# A nanobody against a cupin protein, substitution by substitution

The target is a Cupin 2 conserved barrel domain-containing protein from Alphaproteobacteria: MDRQTFEAELKRDGYEVATNTTPGVKVNPEHSHPFDVRAMVVQGAITITSGSETVTYKQGDTWDLARGCLHSESYGPEGAVVLFGRKM

The starting binder is a nanobody (VHH): QVQLVESGGGLVQAGGSLRLSCAASGYTSRIYDVGWFRQAPGKEREGVAAMDGSDGFTLYADSVKGRFTISRDKGKNTVYLQMDSLKPEDTATYYCAATARERTGSGPFHWGQGTQVTVSS

This is the structural model for those sequences.
């Protein structure tokens, strides 16, 4: 999916849109959010672990995380640019 | 175990203000993500406001945007909800929910017992 289409869908569906840039290796330990998240990789890659599932997302890939979903995030040396929406 | 205690509720006239507090106690290193929810009698619990622990970004339900402000005390495990321009439809039990960032990274939500807010016309 292209970035402009995804961003338009986020806004249409009531999400607050933001971009996060992680320049290199990073680990965000397991956590959850009190809001819903929908996200897309614009550049680079991010690995998401939720329960026993581990998935690496690359440019153009999207995912959803419902509020309360426990997950962790990791980034390799190239980091990532992630476009995402947050919604109450 | 982490426990959250809401305080600051009460009776206020329409147009008035209240400030709710949510304090964490028990074993915890720090409140990370936080949300305020509310439930009126006979209604589903709804999200009111949240703060993302990763970047401090704040989110609000449309019904409270511009009137409510979520914030936190730097250096304390306390979160606030400033409620201004209160309306009778804001009457509800208000709950905080928060995660704690542990060294091991575990972060399920913990819920408070609630504090009553009643807005009279």
């Amino acid at each position: 999916m292209d970035r402009q289409t995804f961003e338009a869908e986020l806004k249409r569906d009531g999400y607050e849109v933001a971009t996060n840039t992680t320049p290199g290796v990073k680990v965000n330990p397991e956590h959850s959010h009190p809001f819903d998240v929908r996200a897309m990789v614009v550049q680079g890659a991010i690995t998401i672990t939720s329960g026993s599932e581990t998935v690496t997302y690359k440019q153009g890939d999207t995912w959803d995380l419902a509020r309360g979903c426990l997950h962790s995030e990791s980034y390799g040396p190239e980091g990532a640019v992630v476009l995402f929406g947050r919604k109450m | 175990q982490v426990q959250l205690v809401e305080s600051g509720g009460g009776l206020v006239q329409a147009g008035g203000s209240l400030r709710l507090s949510c304090a964490a106690s028990g074993y915890t290193s720090r409140i990370y993500d936080v949300g305020w929810f509310r439930q009126a009698p006979g209604k589903e619990r709804e999200g009111v406001a949240a703060m993302d622990g990763s970047d401090g970004f704040t989110l609000y339900a449309d019904s409270v945007k511009g009137r409510f402000t979520i914030s936190r005390d730097k250096g304390k495990n306390t979160v606030y909800l400033q409620m201004d321009s209160l309306k009778p439809e804001d009457t509800a039990t208000y709950y905080c929910a928060a995660t704690a960032r542990e060294r091991t990274g575990s972060g399920p939500f913990h819920w408070g017992q609630g504090t009553q807010v009643t807005v009279s016309s």

The site combines a target loop running from Glu30 to Phe35, the strand residues Glu16, Arg86 and Lys87, and nearby loop residues including Gly68, Leu70 and Met88. Numbering is sequential along each chain and follows no antibody scheme. All structures and binding effects here are computed, not measured.

Each mutant is built on and compared with the template, the best design so far, which is initially the starting nanobody.

## Around the target's His33 and Pro34

The mutant p.Asp33Trp ranks lower than the template. In CDR1, Asp33 hydrogen-bonds to the target's His33 and rests against that residue and Pro34. With tryptophan, the binder cannot be placed reliably. A bulky ring probably suits this spot less well than a short hydrogen-bond acceptor.

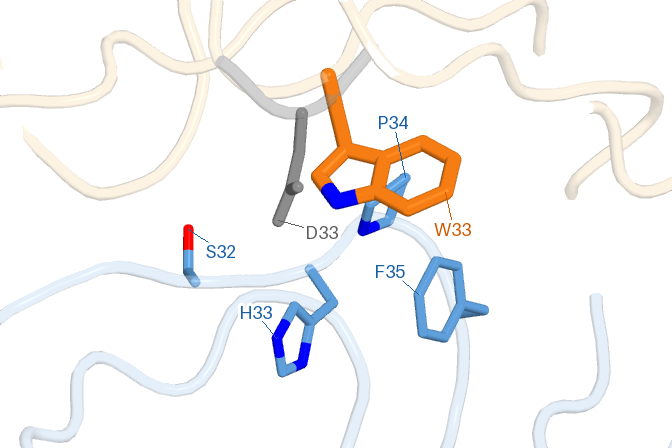
The p.Asp33Trp substitution, with the old side chain gray, the new one orange, and target Ser32, His33, Pro34 and Phe35 blue. Dashes in these pictures mark polar contacts in a single prediction; the text goes by what most predictions agree on, which may be fewer bonds.

With p.Gly107Val, in CDR3, predicted binding is essentially unchanged. Glycine only grazes the target's Glu30, His31, Ser32 and Leu70, whereas valine lies against His31 and makes a backbone-to-backbone hydrogen bond with Glu30. Losses elsewhere may offset this: binder Asp33 loses its packing against target His33, and framework Lys65 its salt bridge to target Glu16. The template keeps glycine.

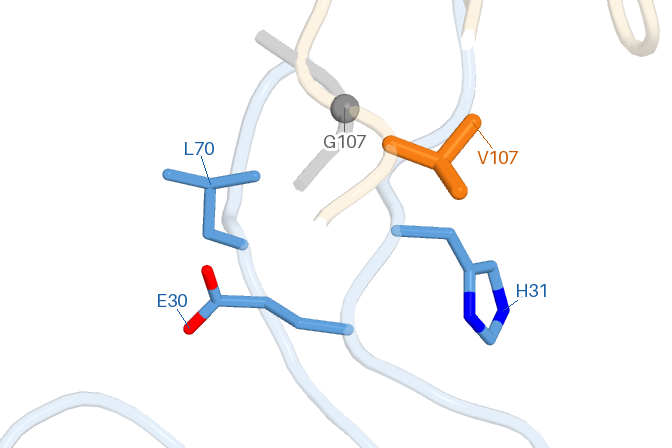
The p.Gly107Val substitution beside target Glu30, His31 and Leu70.

The CDR2 pair p.Ala50Met/p.Met51Leu brings a large predicted loss. Ala50 sits against the target's Pro34 and Met88, while Met51 has no consistent target contact. The mutant's placement is uncertain. Methionine may overfill the space that alanine occupies, although a structural effect of Leu51 cannot be excluded.

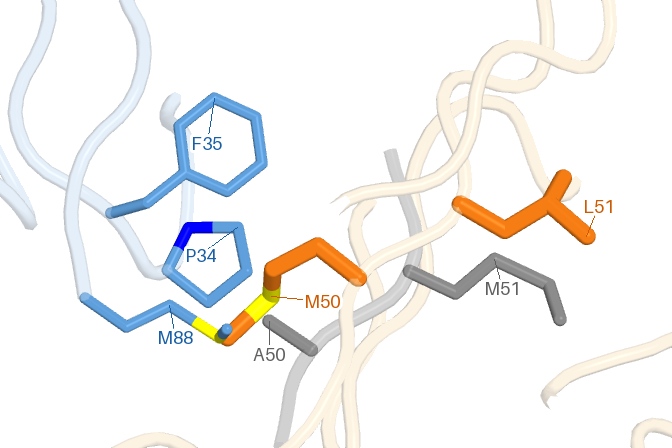
The p.Ala50Met/p.Met51Leu pair with target Pro34, Phe35 and Met88.

## CDR2 at the target's Arg86, with the neighbouring loops

Predicted binding is much weaker for p.Tyr32Thr/p.Phe57Glu. In the template, Tyr32 of CDR1 just brushes target His31, and Phe57 of CDR2 lies across target Glu16 and Arg86. No dependable arrangement emerges for the mutant. Glutamate could be repelled by Glu16 despite the positive arginine nearby, but the loss of tyrosine may also matter.

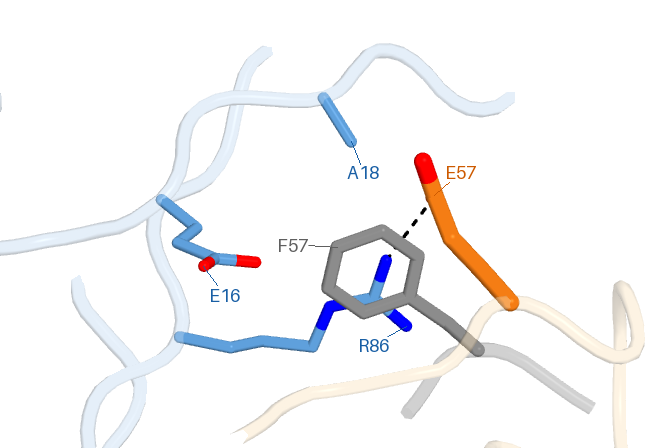
The p.Phe57Glu substitution near target Glu16, Ala18 and Arg86.

The combination p.Asp52Glu/p.Gly107Thr is expected to hurt. Asp52, in CDR2, forms a salt bridge with target Arg86 and touches Phe35, whereas binder Gly107 makes only glancing contacts. Glutamate keeps the charge but adds a methylene, so reach may matter here. The mutant complex is too uncertain to confirm this, and threonine could share the responsibility.

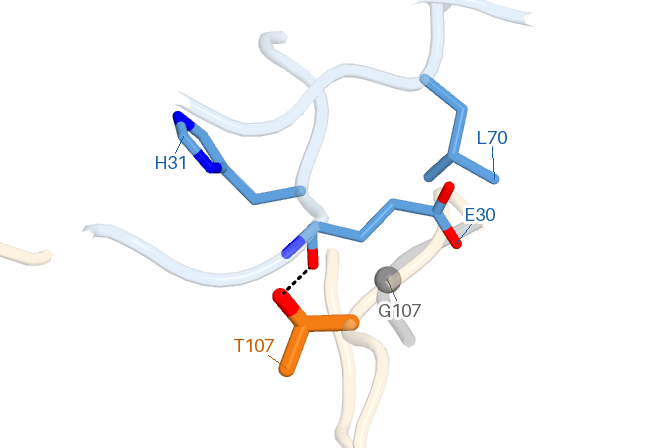
The p.Gly107Thr substitution with target Glu30, His31 and Leu70.

The mutant p.Phe57Pro/p.Phe109Ser ranks far lower. It removes the ring facing target Glu16 and Arg86, along with the CDR3 ring that meets target Ser32, His33, Pro34 and Gly68. Its own contacts cannot be assigned with confidence. Serine offers little nonpolar surface and proline constrains the backbone, so either substitution could be costly.

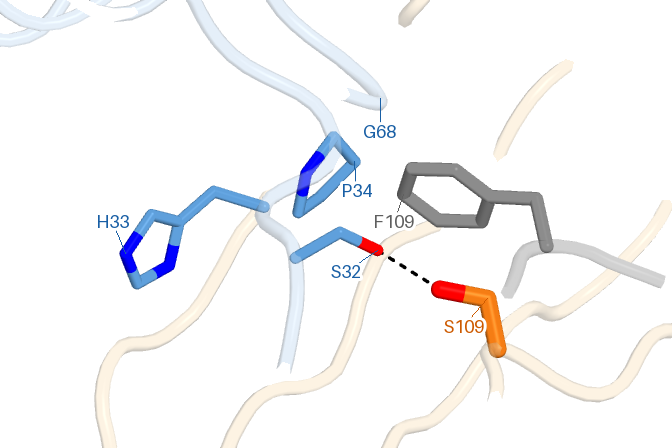
The p.Phe109Ser substitution among target Ser32, His33, Pro34 and Gly68.

For p.Asp52Asn/p.Ser106Ala, the result is a predicted loss. Neutral asparagine cannot reproduce the salt bridge from Asp52 to target Arg86, and alanine removes the hydroxyl of CDR3 Ser106, which skims target Glu30. The modelled placement is again unreliable. Both mutants at position 52 fit a preference for a short acidic side chain, though neither tests it alone.

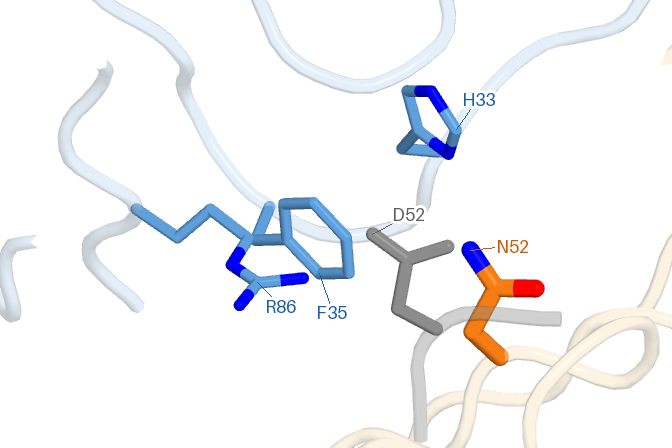
The p.Asp52Asn substitution with target His33, Phe35 and Arg86.

## CDR1 and the rim of the interface

On its own, p.Val34Phe ranks higher and becomes the template. Both the old and the new CDR1 side chain have only marginal contact with the target's Pro34, so direct packing does not explain the gain. Elsewhere, binder Thr99 comes to rest against target His33, while binder Asp33 loses its packing there. The larger residue may act by adjusting how the binder's loops sit.

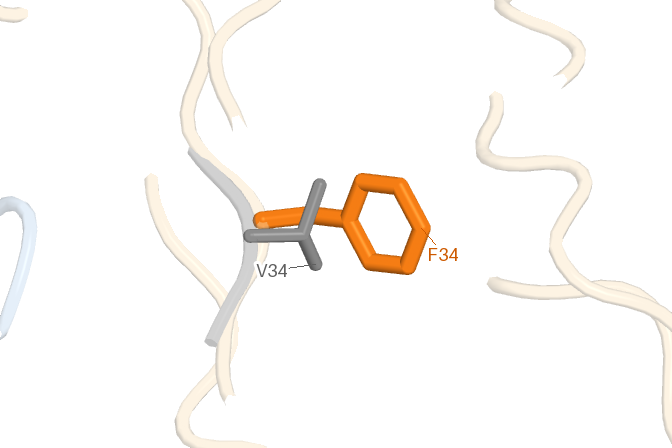
The p.Val34Phe substitution, with no target residue close enough to be drawn.

On this template, p.Tyr32Trp makes predicted binding much weaker. Neither ring has a lasting contact with the target, and the only contact change is that binder Arg101 now meets target His31. The contacts leave this loss unexplained.

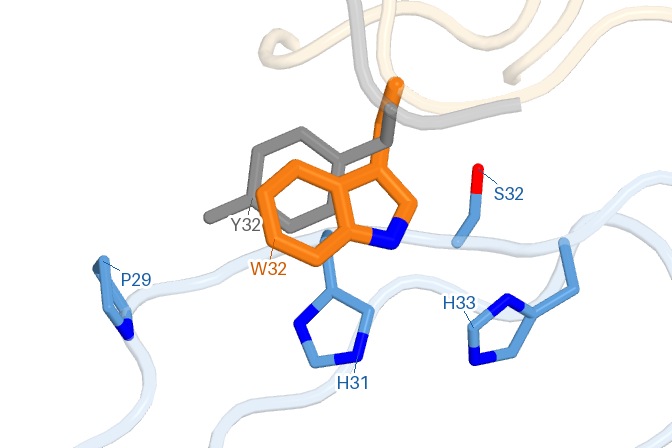
The p.Tyr32Trp substitution with target Pro29, His31, Ser32 and His33.

The CDR3 substitution p.Arg101Phe ranks about level with the template and is not kept. Arginine leans on target Pro29. Phenylalanine retains that contact and adds His31, while framework Phe37 gains contact with target Met88. Since such different side chains fare alike, this position seems fairly tolerant.

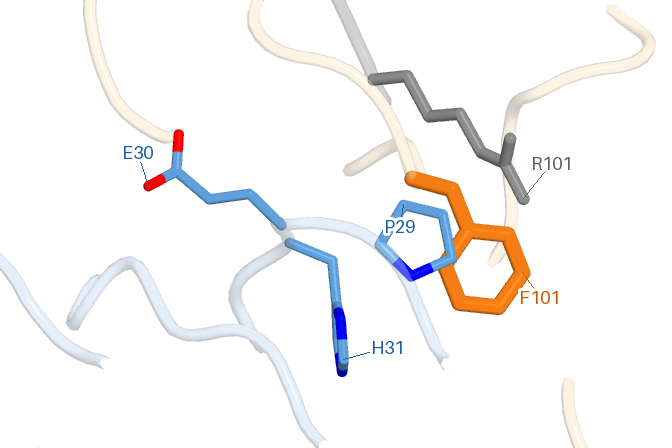
The p.Arg101Phe substitution beside target Pro29, Glu30 and His31.

## The surfaces facing target Glu16 and Pro34

A predicted gain follows from p.Phe57Val, which joins Phe34 in the template. Valine touches target Glu16 and Arg86 as phenylalanine does, so an aromatic ring is evidently unnecessary for those contacts. Binder Arg101 gains contact with target His31, while the Lys65 salt bridge to target Glu16 and the Thr99 packing against target His33 disappear. A compact, β-branched side chain may fit the local backbone better while still covering the nonpolar stems of the charged target residues.

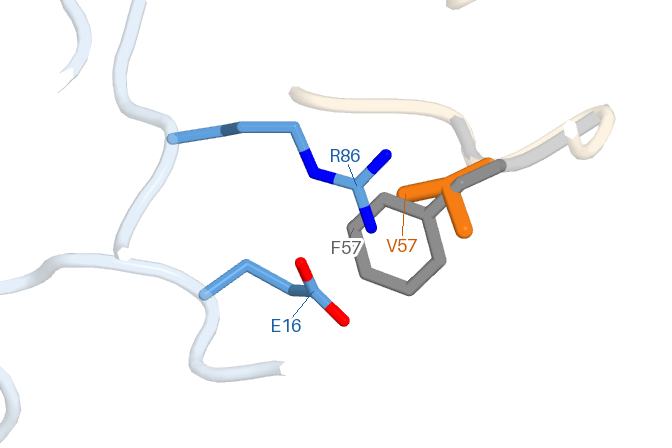
The p.Phe57Val substitution against target Glu16 and Arg86.

In CDR1, p.Gly35Leu is expected to hurt greatly. Glycine lies just within reach of target Pro34, and the leucine mutant has no trustworthy placement. There is probably too little room for a large side chain, either against the target or within the nanobody itself.

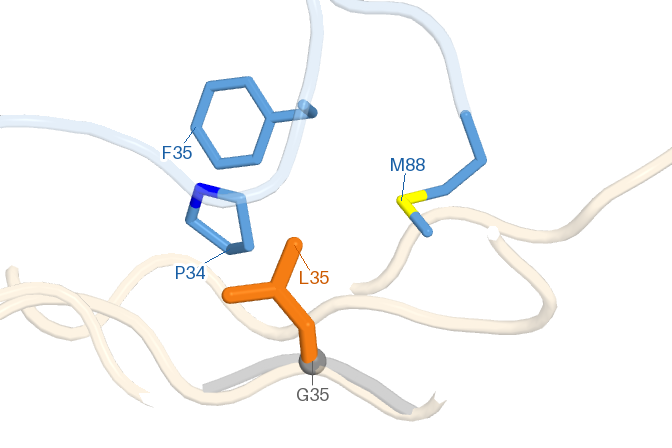
The p.Gly35Leu mutant laid onto the template's pose, with target Pro34, Phe35 and Met88.

## CDR3 along the target's Glu30 loop

The double mutant p.Thr99Ile/p.Ser106Val ranks far below the template. Thr99 and Ser106 only graze target Ser32 and Glu30, respectively. In their place, Ile99 presses against target Ser32, His33 and Pro34, and Val106 meets Glu30 and His31, with a main-chain hydrogen bond to Glu30. These added contacts do not account for the loss. Removing the hydroxyls or straining the loop might, but the substitutions cannot be judged separately.

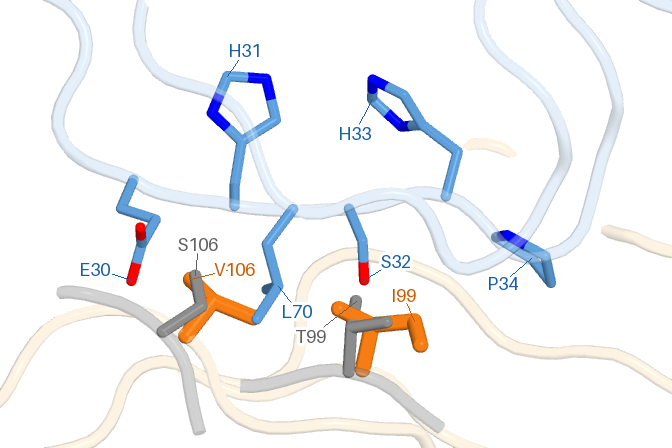
The p.Thr99Ile/p.Ser106Val pair along target Glu30 to Pro34, with Leu70.

With p.Gly107Arg/p.Phe109Ile, predicted binding is stronger, and both substitutions enter the template. Where Gly107 scarcely reaches target Leu70, Arg107 lies against His31 and forms backbone-to-backbone hydrogen bonds with Glu30 and Ser32. At binder position 109, isoleucine keeps the contact with target Pro34 and exchanges His33 for Gly68. Binder Arg101 loses its contact with target His31. The strand-like backbone pairing is a plausible source of the gain, but neither substitution can take the credit alone.

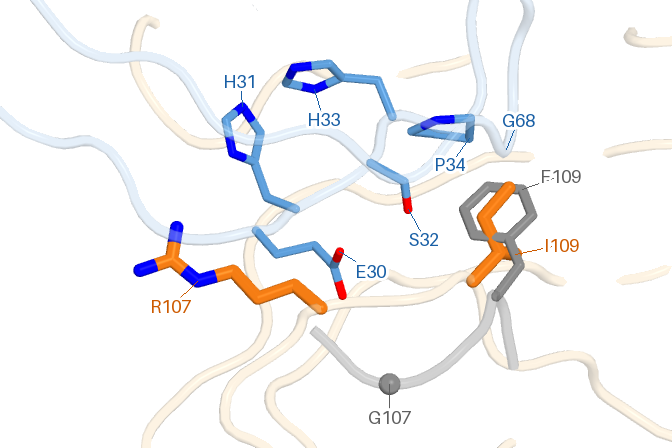
The p.Gly107Arg/p.Phe109Ile pair along target Glu30 to Pro34, with Gly68.

Next door, p.Ser106Asp produces a large predicted loss. Ser106 now rests against target Glu30, so aspartate brings one negative charge close to another. Binder Arg107 also loses its backbone hydrogen bond to Glu30, which suggests that repulsion disturbs the adjacent pairing.

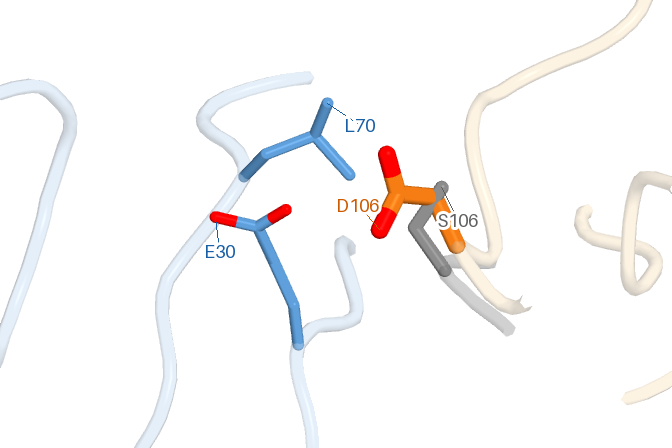
The p.Ser106Asp substitution near target Glu30 and Leu70.

Predicted binding is weaker with p.Arg107Tyr. Tyrosine preserves the backbone pairing with target Glu30 and Ser32 and the contact with His31, and it also reaches Pro29. A further hydrogen bond to Ser32 is lost at position 107 while one appears at binder Ile109, and binder Asp33 gains contact with target Phe35. These changes offer no clear explanation, but they suggest that the side chain matters beyond the backbone pairing.

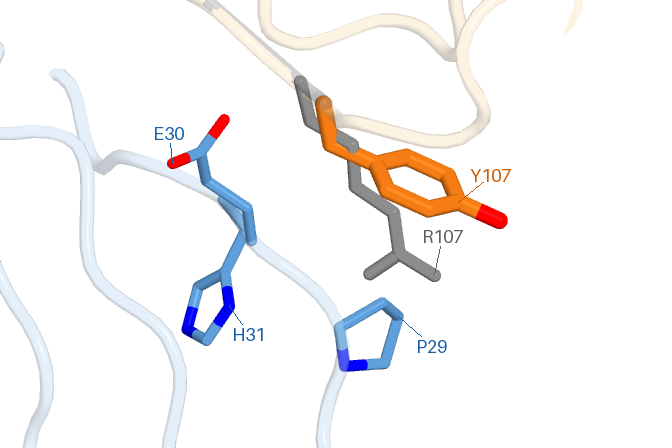
The p.Arg107Tyr substitution with target Pro29, Glu30 and His31.

## Polar groups in CDR1 and CDR3

The substitution p.Phe34Tyr leaves the ranking about the same, so phenylalanine stays. Either ring makes only faint contact with target Pro34, and the added hydroxyl appears to be tolerated without benefit.

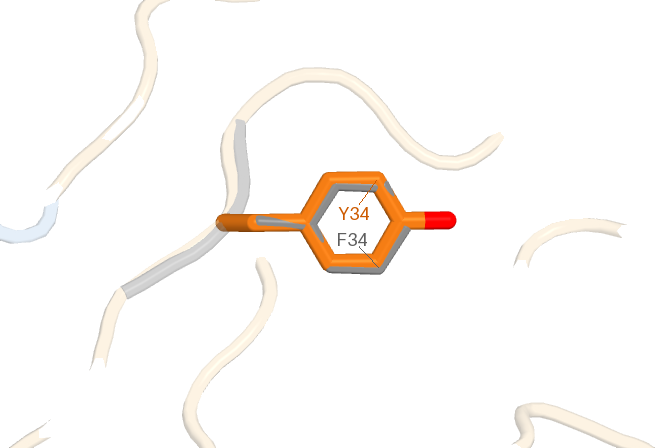
The p.Phe34Tyr substitution, with no target residue near enough to appear.

The mutant p.Ser106Asn ranks lower. Asparagine keeps serine's contact with target Glu30 and adds a hydrogen bond to it, so the contacts do not explain the drop. Because asparagine is neutral, charge repulsion cannot be the whole story at this position, and serine's small size and hydroxyl may both suit the loop.

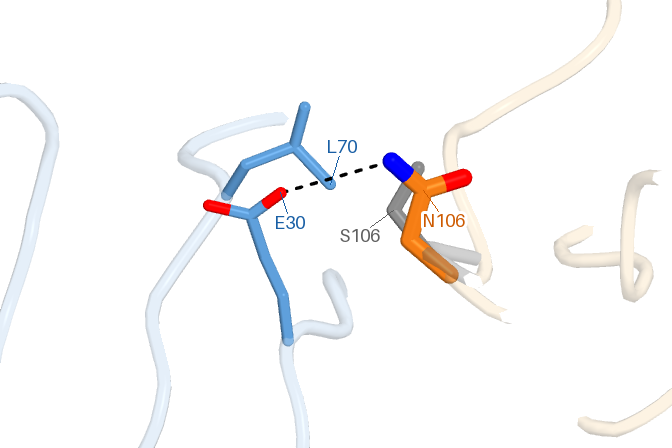
The p.Ser106Asn substitution beside target Glu30 and Leu70.

## The whole interface

The best design carries p.Val34Phe/p.Phe57Val/p.Gly107Arg/p.Phe109Ile. It ranks far higher than the starting nanobody, and its interface is predicted with confidence.

Its sequence is: QVQLVESGGGLVQAGGSLRLSCAASGYTSRIYDFGWFRQAPGKEREGVAAMDGSDGVTLYADSVKGRFTISRDKGKNTVYLQMDSLKPEDTATYYCAATARERTGSRPIHWGQGTQVTVSS

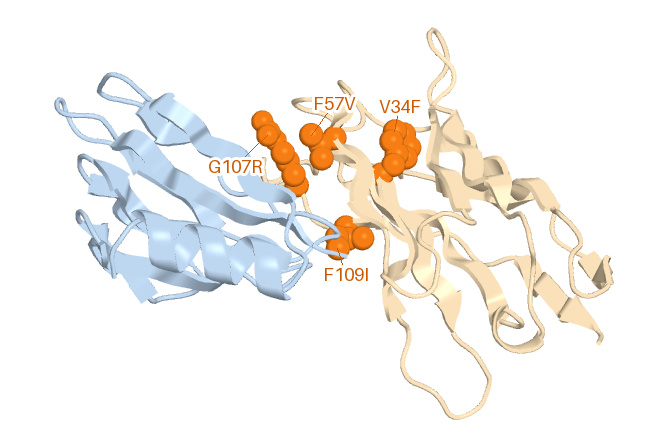
The whole final complex, with the target pale blue, the binder pale orange and the side chains that differ from the start as orange spheres.

On the strand side of the site, the predictions favor acidic residues alongside nonpolar ones. Binder Asp52 and Asp55 form salt bridges with target Arg86, while Val57 and Leu59 cover Glu16 and Arg86, with valine preferred to phenylalanine at 57. Framework Phe37 meets target Pro34, Arg67 and Met88, and the small Ala50 also touches Met88. The roles of Phe37, Asp55 and Leu59 rest on modelled contacts alone, since none is varied.

Along the target loop, they favor Asp33 to hydrogen-bond with His33, serine at 106 beside Glu30, and Arg107 together with Ile109, which provide backbone pairing with Glu30 and Ser32 and nonpolar contact with Pro34. Behind the contact surface, binder position 34 does well with an aromatic ring, either phenylalanine or tyrosine.

The predictions argue against tryptophan at binder positions 32 and 33, leucine at 35, tyrosine in place of Arg107, and asparagine or especially aspartate at 106. Paired substitutions also advise caution about enlarging Ala50, altering Asp52 or Thr99, and placing glutamate or proline at 57 or serine at 109. Extra contacts alone are a poor guide, since several mutants that add them rank no higher, and some rank far lower.